Engineer: What is the target, and where does the binder sit?

Analyst: It is a histidine kinase from Bdellovibrionota, possibly just one domain. A nanobody sits on a site combining acidic helical surfaces, neighbouring loops and strand residues.

Engineer: The target sequence is: MKHISVEEFTTPAVHVVDQNASIDIAFKIMKDNGIRHLPVSDGNQIVGIISERDVMSIYGKSWCDGVLVKDFMNESVLAVNKDDSLGEVAYQLSSNKVGSAIVLNNRNRVYGIFTVTDALNALVEVFVDDAYKRSDLRN

The starting nanobody is: QVQLVESGGGLVQAEGSLRLSCLVSGDIPRNNALGWYRQAPGKQREFVARIASDGDTSYADSVRGRFTISKDNSKKTLYLQMGSLQPEDTAVYYCRLKTEDTYWGQGTQVTVSS

Computed backbone of the complex, before any changes:
Amino acid sequence: MKHISVEEFTTPAVHVVDQNASIDIAFKIMKDNGIRHLPVSDGNQIVGIISERDVMSIYGKSWCDGVLVKDFMNESVLAVNKDDSLGEVAYQLSSNKVGSAIVLNNRNRVYGIFTVTDALNALVEVFVDDAYKRSDLRN
Amino acid sequence: QVQLVESGGGLVQAEGSLRLSCLVSGDIPRNNALGWYRQAPGKQREFVARIASDGDTSYADSVRGRFTISKDNSKKTLYLQMGSLQPEDTAVYYCRLKTEDTYWGQGTQVTVSS
């Protein structure tokens, strides 16, 4: 029936981190911009995704000095287009067993990141319409 | 906490115009997308328009060319300029914010009379 694009449920991303950047730089970008996932570039293309969870697992430990984003990033990058079907992208996350996808615009530039959590929120939005109508929160 | 409050709804005659506003309060990540959805009685909520943080916009086919989405970051306000309104545009209009989380406003009623 109606095509629902993955764009609708994708977290926009305007920040990309270099794979040779330190974990501290990635963490600062996440904190300064209120984001929990960053696409990782090798200078030419997206080669990974790093999450706040990844960074927090080692942040502040003495042995993490000099640790690079490429040392902890997820290299299993699924890339999709923002106009792709929401359902097909969710299926690809599941079948490829990855937690997120890089969403590209029609010029092959990063539009954002679509995560398993985004997919779950999309299911809630589709099946529980009144859950998002907040006329009264007391009950 | 993030709150979205719509305003500007009302009764308008066919072919008329109306501008909706959505005031966004709270700490919001710079990477976000704002949009409008609507729900007519007895129908599922549907997408109307979206604007990403970089200014990229998208519209439902049913409103393309008639509606314009915009935002004013200094006022933290999202707008929907609705022109050439028809009775089929009658619905409750909702503001939606997408970050890593999703937030909804409570809605504002738009009624277009013939």
């Amino acid at each position: 029936m109606k095509h629902i694009s993955v764009e609708e449920f994708t977290t926009p991303a305007v920040h990309v981190v270099d794979q040779n950047a330190s974990i501290d730089i990635a963490f600062k970008i996440m904190k300064d911009n209120g984001i929990r996932h960053l696409p990782v570039s090798d200078g030419n293309q997206i080669v990974g995704i790093i999450s706040e969870r990844d960074v927090m697992s080692i942040y502040g430990k003495s042995w993490c000095d000099g640790v690079l984003v490429k040392d902890f990033m997820n290299e299993s990058v699924l890339a999709v287009n923002k106009d792709d079907s929401l359902g097909e992208v969710a299926y690809q996350l599941s079948s490829n067993k990855v937690g997120s996808a890089i969403v590209l615009n029609n010029r092959n530039r990063v539009y954002g990141i679509f995560t398993v959590t985004d997919a779950l929120n999309a299911l809630v939005e589709v099946f529980v319409d009144d859950a998002y109508k907040r006329s009264d929160l007391r009950n | 906490q993030v709150q979205l409050v719509e305003s500007g709804g009302g009764l308008v005659q066919a072919e008329g115009s109306l501008r909706l506003s959505c005031l966004v309060s709270g700490d919001i990540p710079r990477n976000n997308a704002l949009g409008w959805y609507r729900q007519a009685p007895g129908k599922q909520r549907e997408f109307v328009a979206r604007i990403a943080s970089d200014g990229d916009t998208s519209y439902a086919d049913s409103v393309r060319g008639r509606f314009t989405i915009s935002k004013d970051n200094s006022k933290k306000t999202l707008y929907l300029q609705m022109g050439s309104l028809q009775p089929e545009d009658t619905a409750v209009y909702y503001c939606r914010l997408k970050t890593e989380d999703t937030y909804w406003g409570q809605g504002t009623q738009v009624t277009v009379s013939s």

Analyst: Numbering runs sequentially along each chain, not by an antibody scheme. Every structure and every shift in binding here is a computed prediction, unconfirmed by measurement.

Engineer: The best design so far is our parent. Are R96→M and E100→Q, both in CDR3, deleterious to binding?

Analyst: Yes, severely so in the prediction. In the parent, binder R96 hydrogen-bonds to the target's E8 backbone and forms a salt bridge with E125, while binder E100 pairs with target R36. Neutral replacements cannot form those bridges, and the variant has no reliable placement. Either mutation could be responsible.

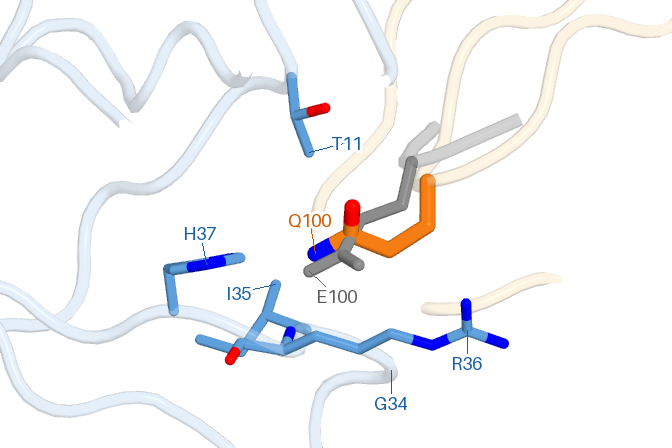
E100→Q near target T11, R36 and H37, with the old side chain gray, the new one orange and target residues blue. Dashes in these pictures mark polar contacts in a single prediction; some don't hold up in repeat predictions, and the text doesn't count them.

Engineer: Is a variant with R50→S in CDR2 and R96→Y worse at binding than the parent?

Analyst: Yes, it is predicted to be far worse. Binder R50 lies against target E7 and E8, and R96 reaches E125. Removing both positive charges from an acidic surface plausibly explains the failure to dock convincingly, though their shares are unknown.

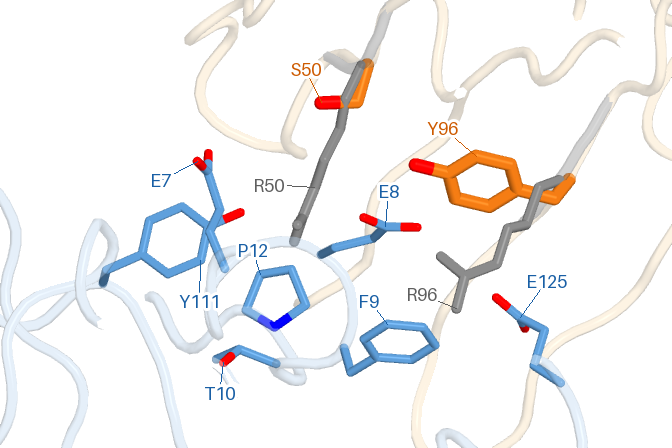
R50→S and R96→Y laid onto the parent's pose, near target E7, E8 and E125.

Engineer: Does S58→T in CDR2 undermine what the parent does well?

Analyst: No, it keeps pace in the prediction. Serine and threonine both just graze target E7, so the extra methyl adds little. A salt bridge from binder framework E46 to target K2 disappears without evident cost. The parent stays.

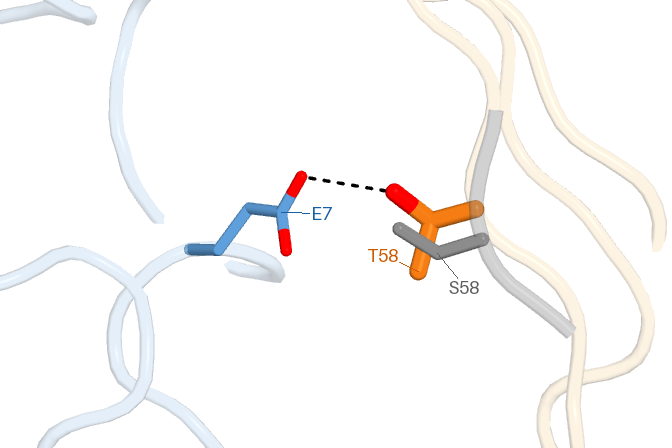
S58→T beside target E7.

Engineer: Good or bad for binding: S53→D in CDR2?

Analyst: Neither, as modelled. The serine only brushes target P12 and V14, and the aspartate makes no lasting contact, so there seems little to lose or gain. We keep serine.

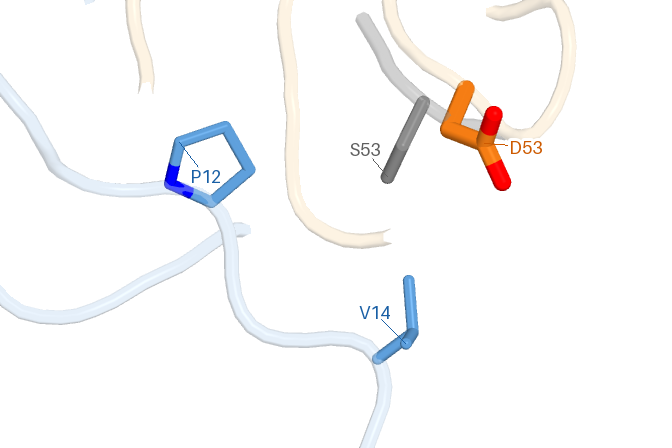
S53→D near target P12 and V14.

Engineer: What happens to affinity with N31→T in CDR1 and R96→S?

Analyst: Predicted affinity falls sharply. Binder N31 rests against target P12 in the parent, and serine is too short and uncharged to replace R96's links to E8 and E125. No dependable pose emerges. Every variant lacking R96 has collapsed, which implicates it, although each carries another mutation.

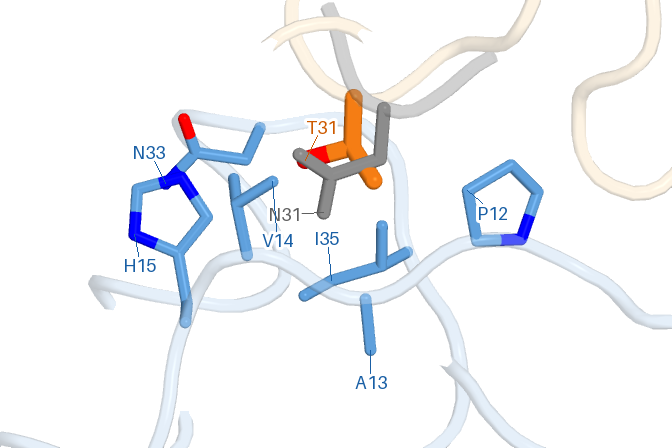
N31→T beside target P12, V14 and H15.

Engineer: Is binding diminished with P29→W in CDR1 and A52→L in CDR2?

Analyst: Yes, predicted binding is diminished. Binder P29 skims target N33, and A52 sits against Y111. Both replacements are bulkier, but the variant's placement is too uncertain to show whether either crowds the interface.

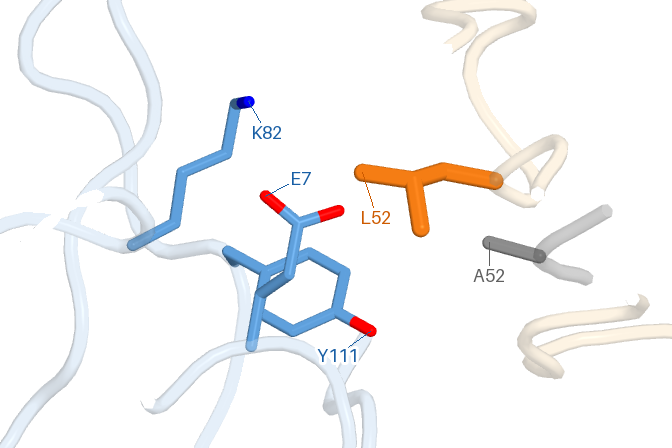
A52→L near target E7, K82 and Y111.

Engineer: Is N31→D alone deleterious?

Analyst: No, it is predicted to be advantageous. Where asparagine lies against target P12, aspartate nestles among A13, V14 and I35, hydrogen-bonding to the V14 backbone and to H15. A carboxylate is a strong hydrogen-bond acceptor, which probably suits these donors. This variant becomes the parent.

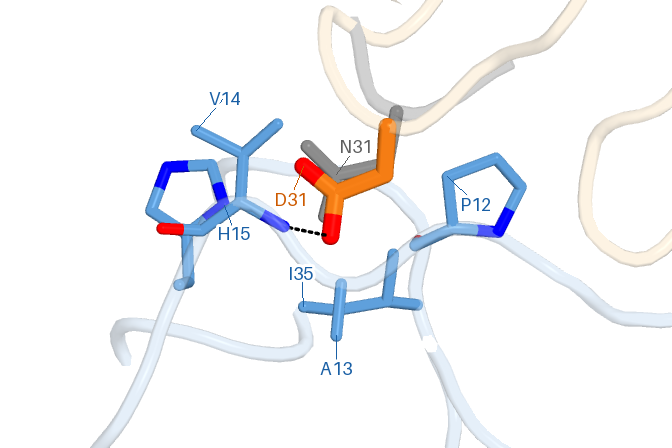
N31→D among target A13, V14, H15 and I35.

Engineer: Is the E100→F variant worse than this parent?

Analyst: Yes, it is computed to be worse. Binder E100 fits against target T11, I35 and R36, hydrogen-bonds to the R36 and H37 backbones, and pairs with R36's charge. Phenylalanine trades all that for contact with T117. Binder D54 gains contact with target V14, but D31 loses it, and A52 leaves Y111. A nonpolar ring seems a poor fit for this polar spot.

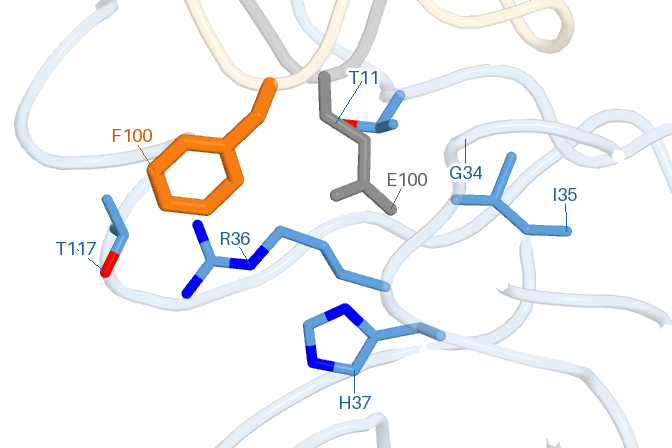
E100→F near target R36, H37 and T117.

Engineer: Do P29→T and N32→F, both in CDR1, undermine the parent?

Analyst: Yes, in the prediction they do. Threonine loses proline's faint touch on target N33, and phenylalanine merely grazes P12, as asparagine does. Between them, binder D31 loses target A13, I35 and its bond to the V14 backbone, suggesting that one or both mutations disturb the loop.

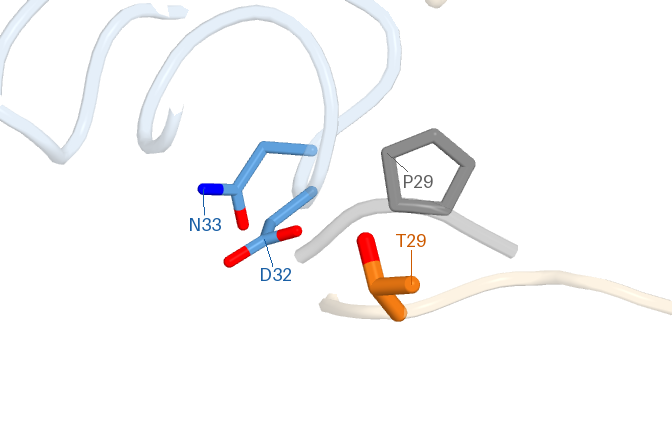
P29→T near target D32 and N33.

Engineer: Good or bad: S53→N with T102→R in CDR3?

Analyst: Bad, according to the prediction. Binder N53 remains marginal beside target V14. Where threonine hardly reaches target E125, arginine lies against N121 and forms a salt bridge with E125, and binder A33 gains contact with P12. These added contacts do not explain the decline.

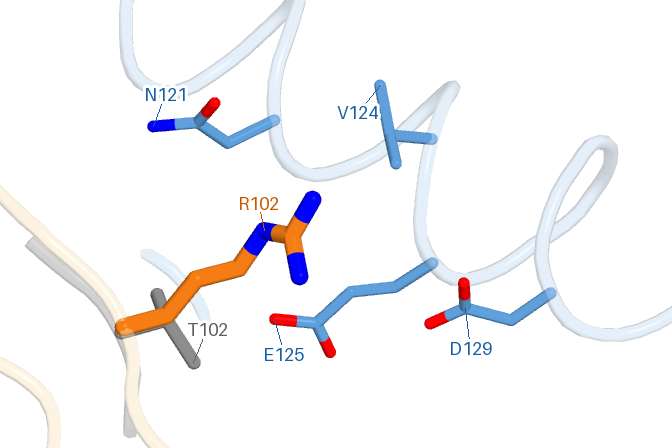
T102→R near target N121, E125 and D129.

Engineer: What happens to affinity with K98→Y and E100→D in CDR3?

Analyst: Expected affinity falls steeply, with no trustworthy pose. Binder K98 runs along target F9 and T10, hydrogen-bonds to T11 and forms a salt bridge with D118. Tyrosine lacks that charge, while aspartate keeps E100's charge but shortens its reach toward R36. Either could be costly.

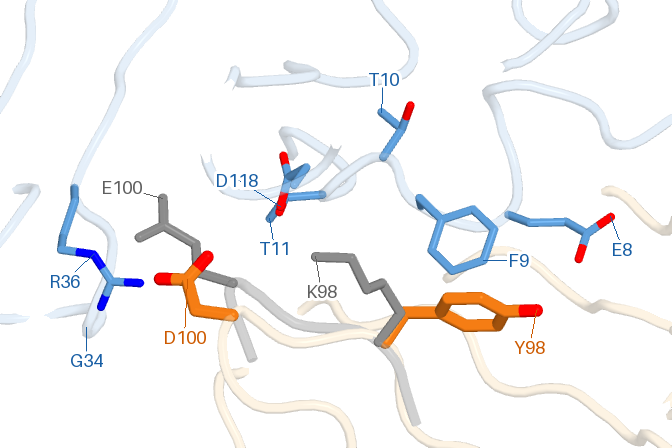
K98→Y and E100→D laid onto the parent's pose, near target T11, R36 and D118.

Engineer: Is binding diminished with N32→D and E100→P?

Analyst: Yes, greatly, as modelled. Binder D32 still only brushes target P12, but P100 retains just the T11 contact. Binder K98 and T99 lose their hydrogen bonds to T11, and A52 loses Y111. Proline removes the charge and constrains the backbone, so it may distort CDR3, though N32→D could contribute.

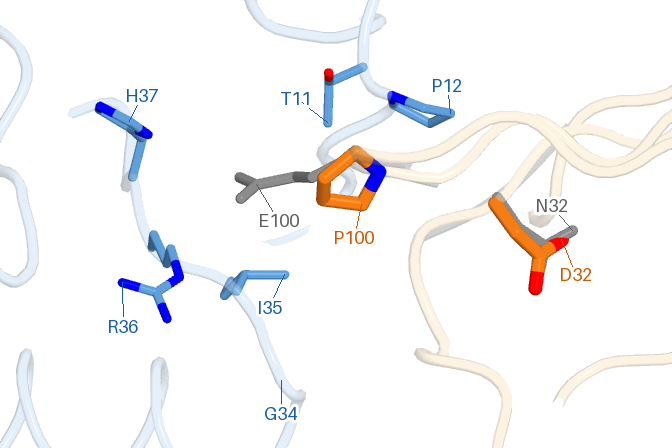
E100→P and N32→D near target T11, P12 and R36.

Engineer: Is D31→E with D101→N in CDR3 deleterious?

Analyst: Yes, it is predicted to be. The longer glutamate keeps the hydrogen bonds to target V14 and H15 but leaves I35, and N101 loses a faint contact with R36. Binder K98 and T99 lose their bonds to T11, and E100 its bond to H37. That loosening of CDR3 may be the cost, whichever mutation causes it.

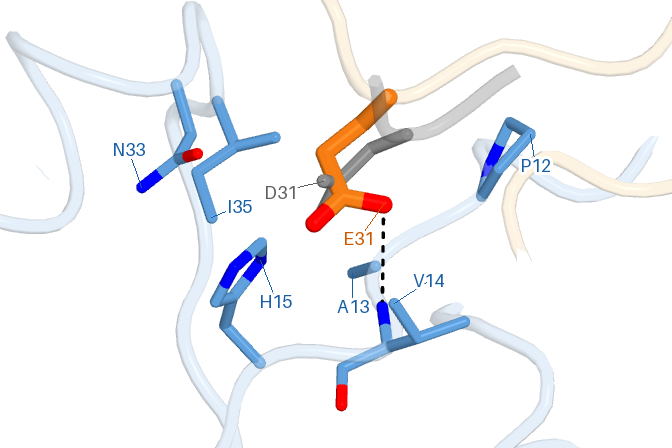
D31→E near target V14, H15 and I35.

Engineer: Is the N32→L variant worse than the parent?

Analyst: Yes, the prediction is worse. Leucine loses asparagine's light touch on target P12, and the binder shifts. Its R50 gains a salt bridge with target E8, but D31 comes away from A13 and V14. With so little direct contact, N32 may matter by shaping CDR1.

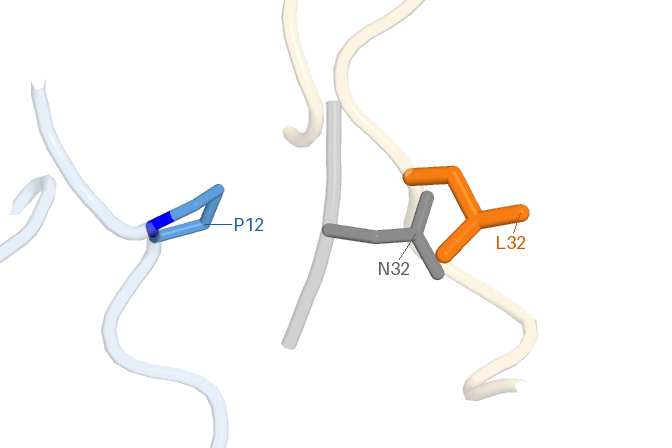
N32→L near target P12.

Engineer: Does P29→H undermine the parent?

Analyst: Yes, in the model it does. Histidine reaches further than proline, meeting target N33 and G34 and hydrogen-bonding to the N33 backbone. However, binder E100 loses its bond to the H37 backbone. That trade may be unfavorable, but the contacts give no clear explanation.

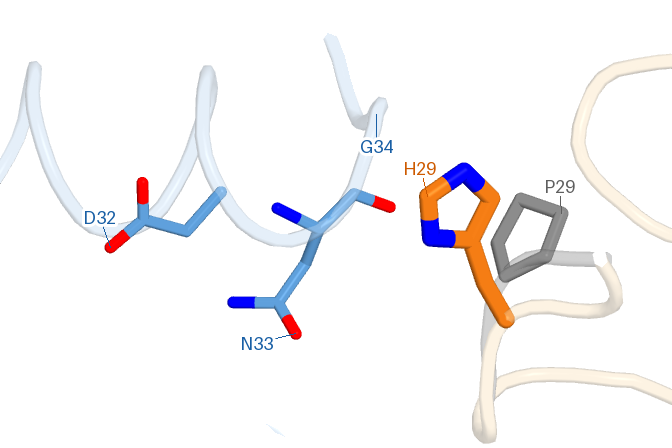
P29→H beside target N33 and G34.

Engineer: Good or bad: T99→S with E100→Q in CDR3?

Analyst: Bad, as computed. Serine loses threonine's backbone hydrogen bond to target T11. Glutamine still fits against T11, I35 and R36, but without the salt bridge or backbone hydrogen bonds, and binder D31 swaps I35 for P12. Matching glutamate's shape seems insufficient, although T99→S may share the blame.

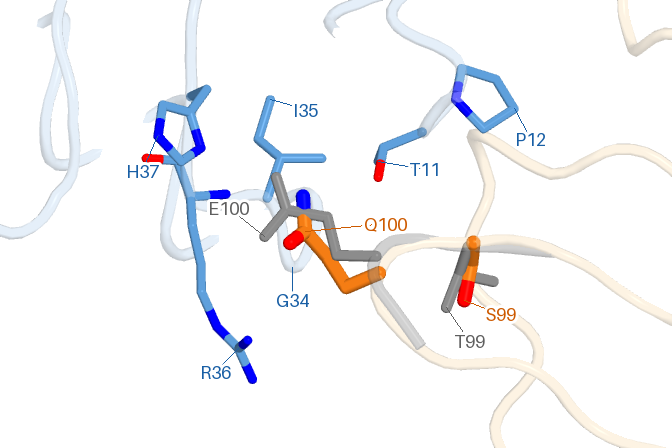
T99→S and E100→Q near target T11, I35 and R36.

Engineer: What happens to affinity with P29→F and T99→G?

Analyst: Predicted affinity rises, and this becomes the parent. Glycine keeps the backbone hydrogen bond to target T11, which needs no side chain, while phenylalanine makes no persistent target contact. Binder S53 settles against P12, yet D31 loses A13 and its hydrogen bonds to V14 and H15. The contacts do not account for the gain. Altered loop shape is possible, but neither mutation can take sole credit.

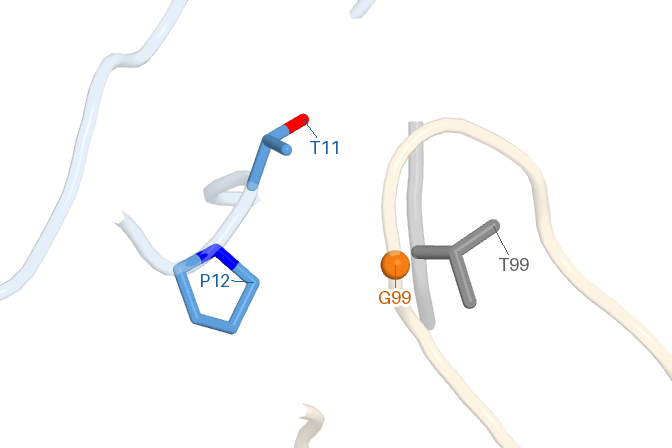
T99→G beside target T11 and P12.

Engineer: Is binding diminished with A33→L in CDR1 and A52→L?

Analyst: No, it is predicted to be enhanced, and both are kept. The alanines scarcely reach the target in this parent. Binder L33 now meets target E8, and L52 lies against E7, K82 and Y111, though S53 leaves P12. The leucines probably fill space beside the aromatic ring and the carbon stems of charged side chains. A52→L fares worse alongside P29→W in the starting design, so its partner or background evidently matters.

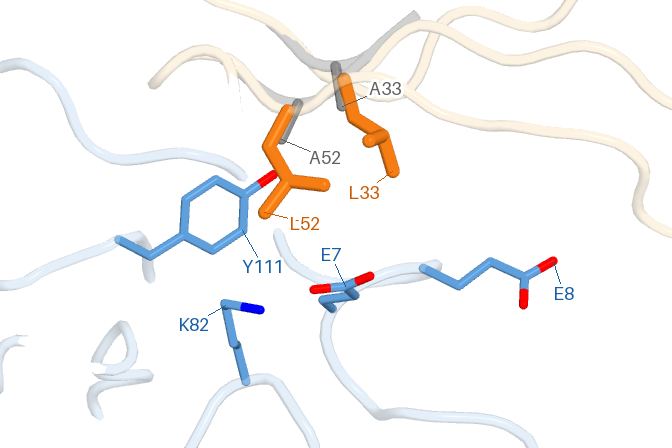
A33→L and A52→L near target E7, E8, K82 and Y111.

Engineer: Which design is best overall?

Analyst: That last variant, carrying P29→F, N31→D, A33→L, A52→L and T99→G. It is predicted to bind far better than the start, with a confidently modelled interface.

Its sequence is: QVQLVESGGGLVQAEGSLRLSCLVSGDIFRDNLLGWYRQAPGKQREFVARILSDGDTSYADSVRGRFTISKDNSKKTLYLQMGSLQPEDTAVYYCRLKGEDTYWGQGTQVTVSS

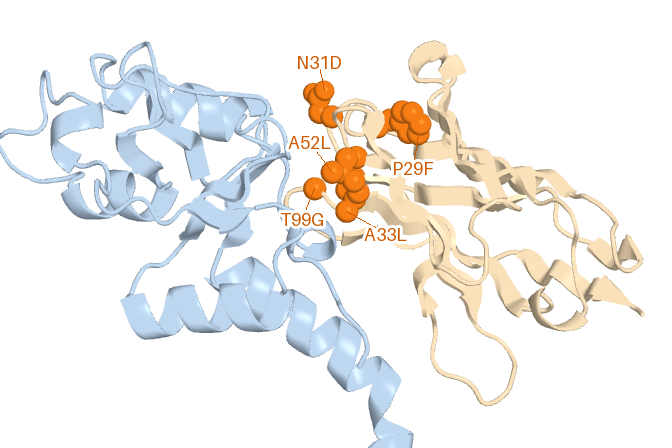
The final complex, with the target pale blue, the binder pale orange and side chains that differ from the start as orange spheres.

Engineer: What does this target want from a binder?

Analyst: The predictions favor long, charged side chains opposite complementary charges. Binder R50 pairs with target E7 and E8, R96 with E125, K98 with D118, and E100 with R36. Hydrogen bonds from R96 to the E8 backbone, K98 to T11 and E100 to the R36 backbone reinforce them. The framework helps too, with Y37 at target E8, W104 at E125 and Q44 at D130.

Around that core, they favor aspartate at binder 31 beside target V14, the only gain traced to a single mutation, although its hydrogen bonds do not persist. Leucines at 33 and 52 are favored as a pair, as are F29 and G99. Positions 53 and 58 tolerate the small polar swaps tried alone.

The predictions argue against replacing R96, K98, E100 or N32, with only E100 and N32 tested singly. They also warn against chasing extra contacts at the edges, since variants with H29 or R102 add some and still fare worse.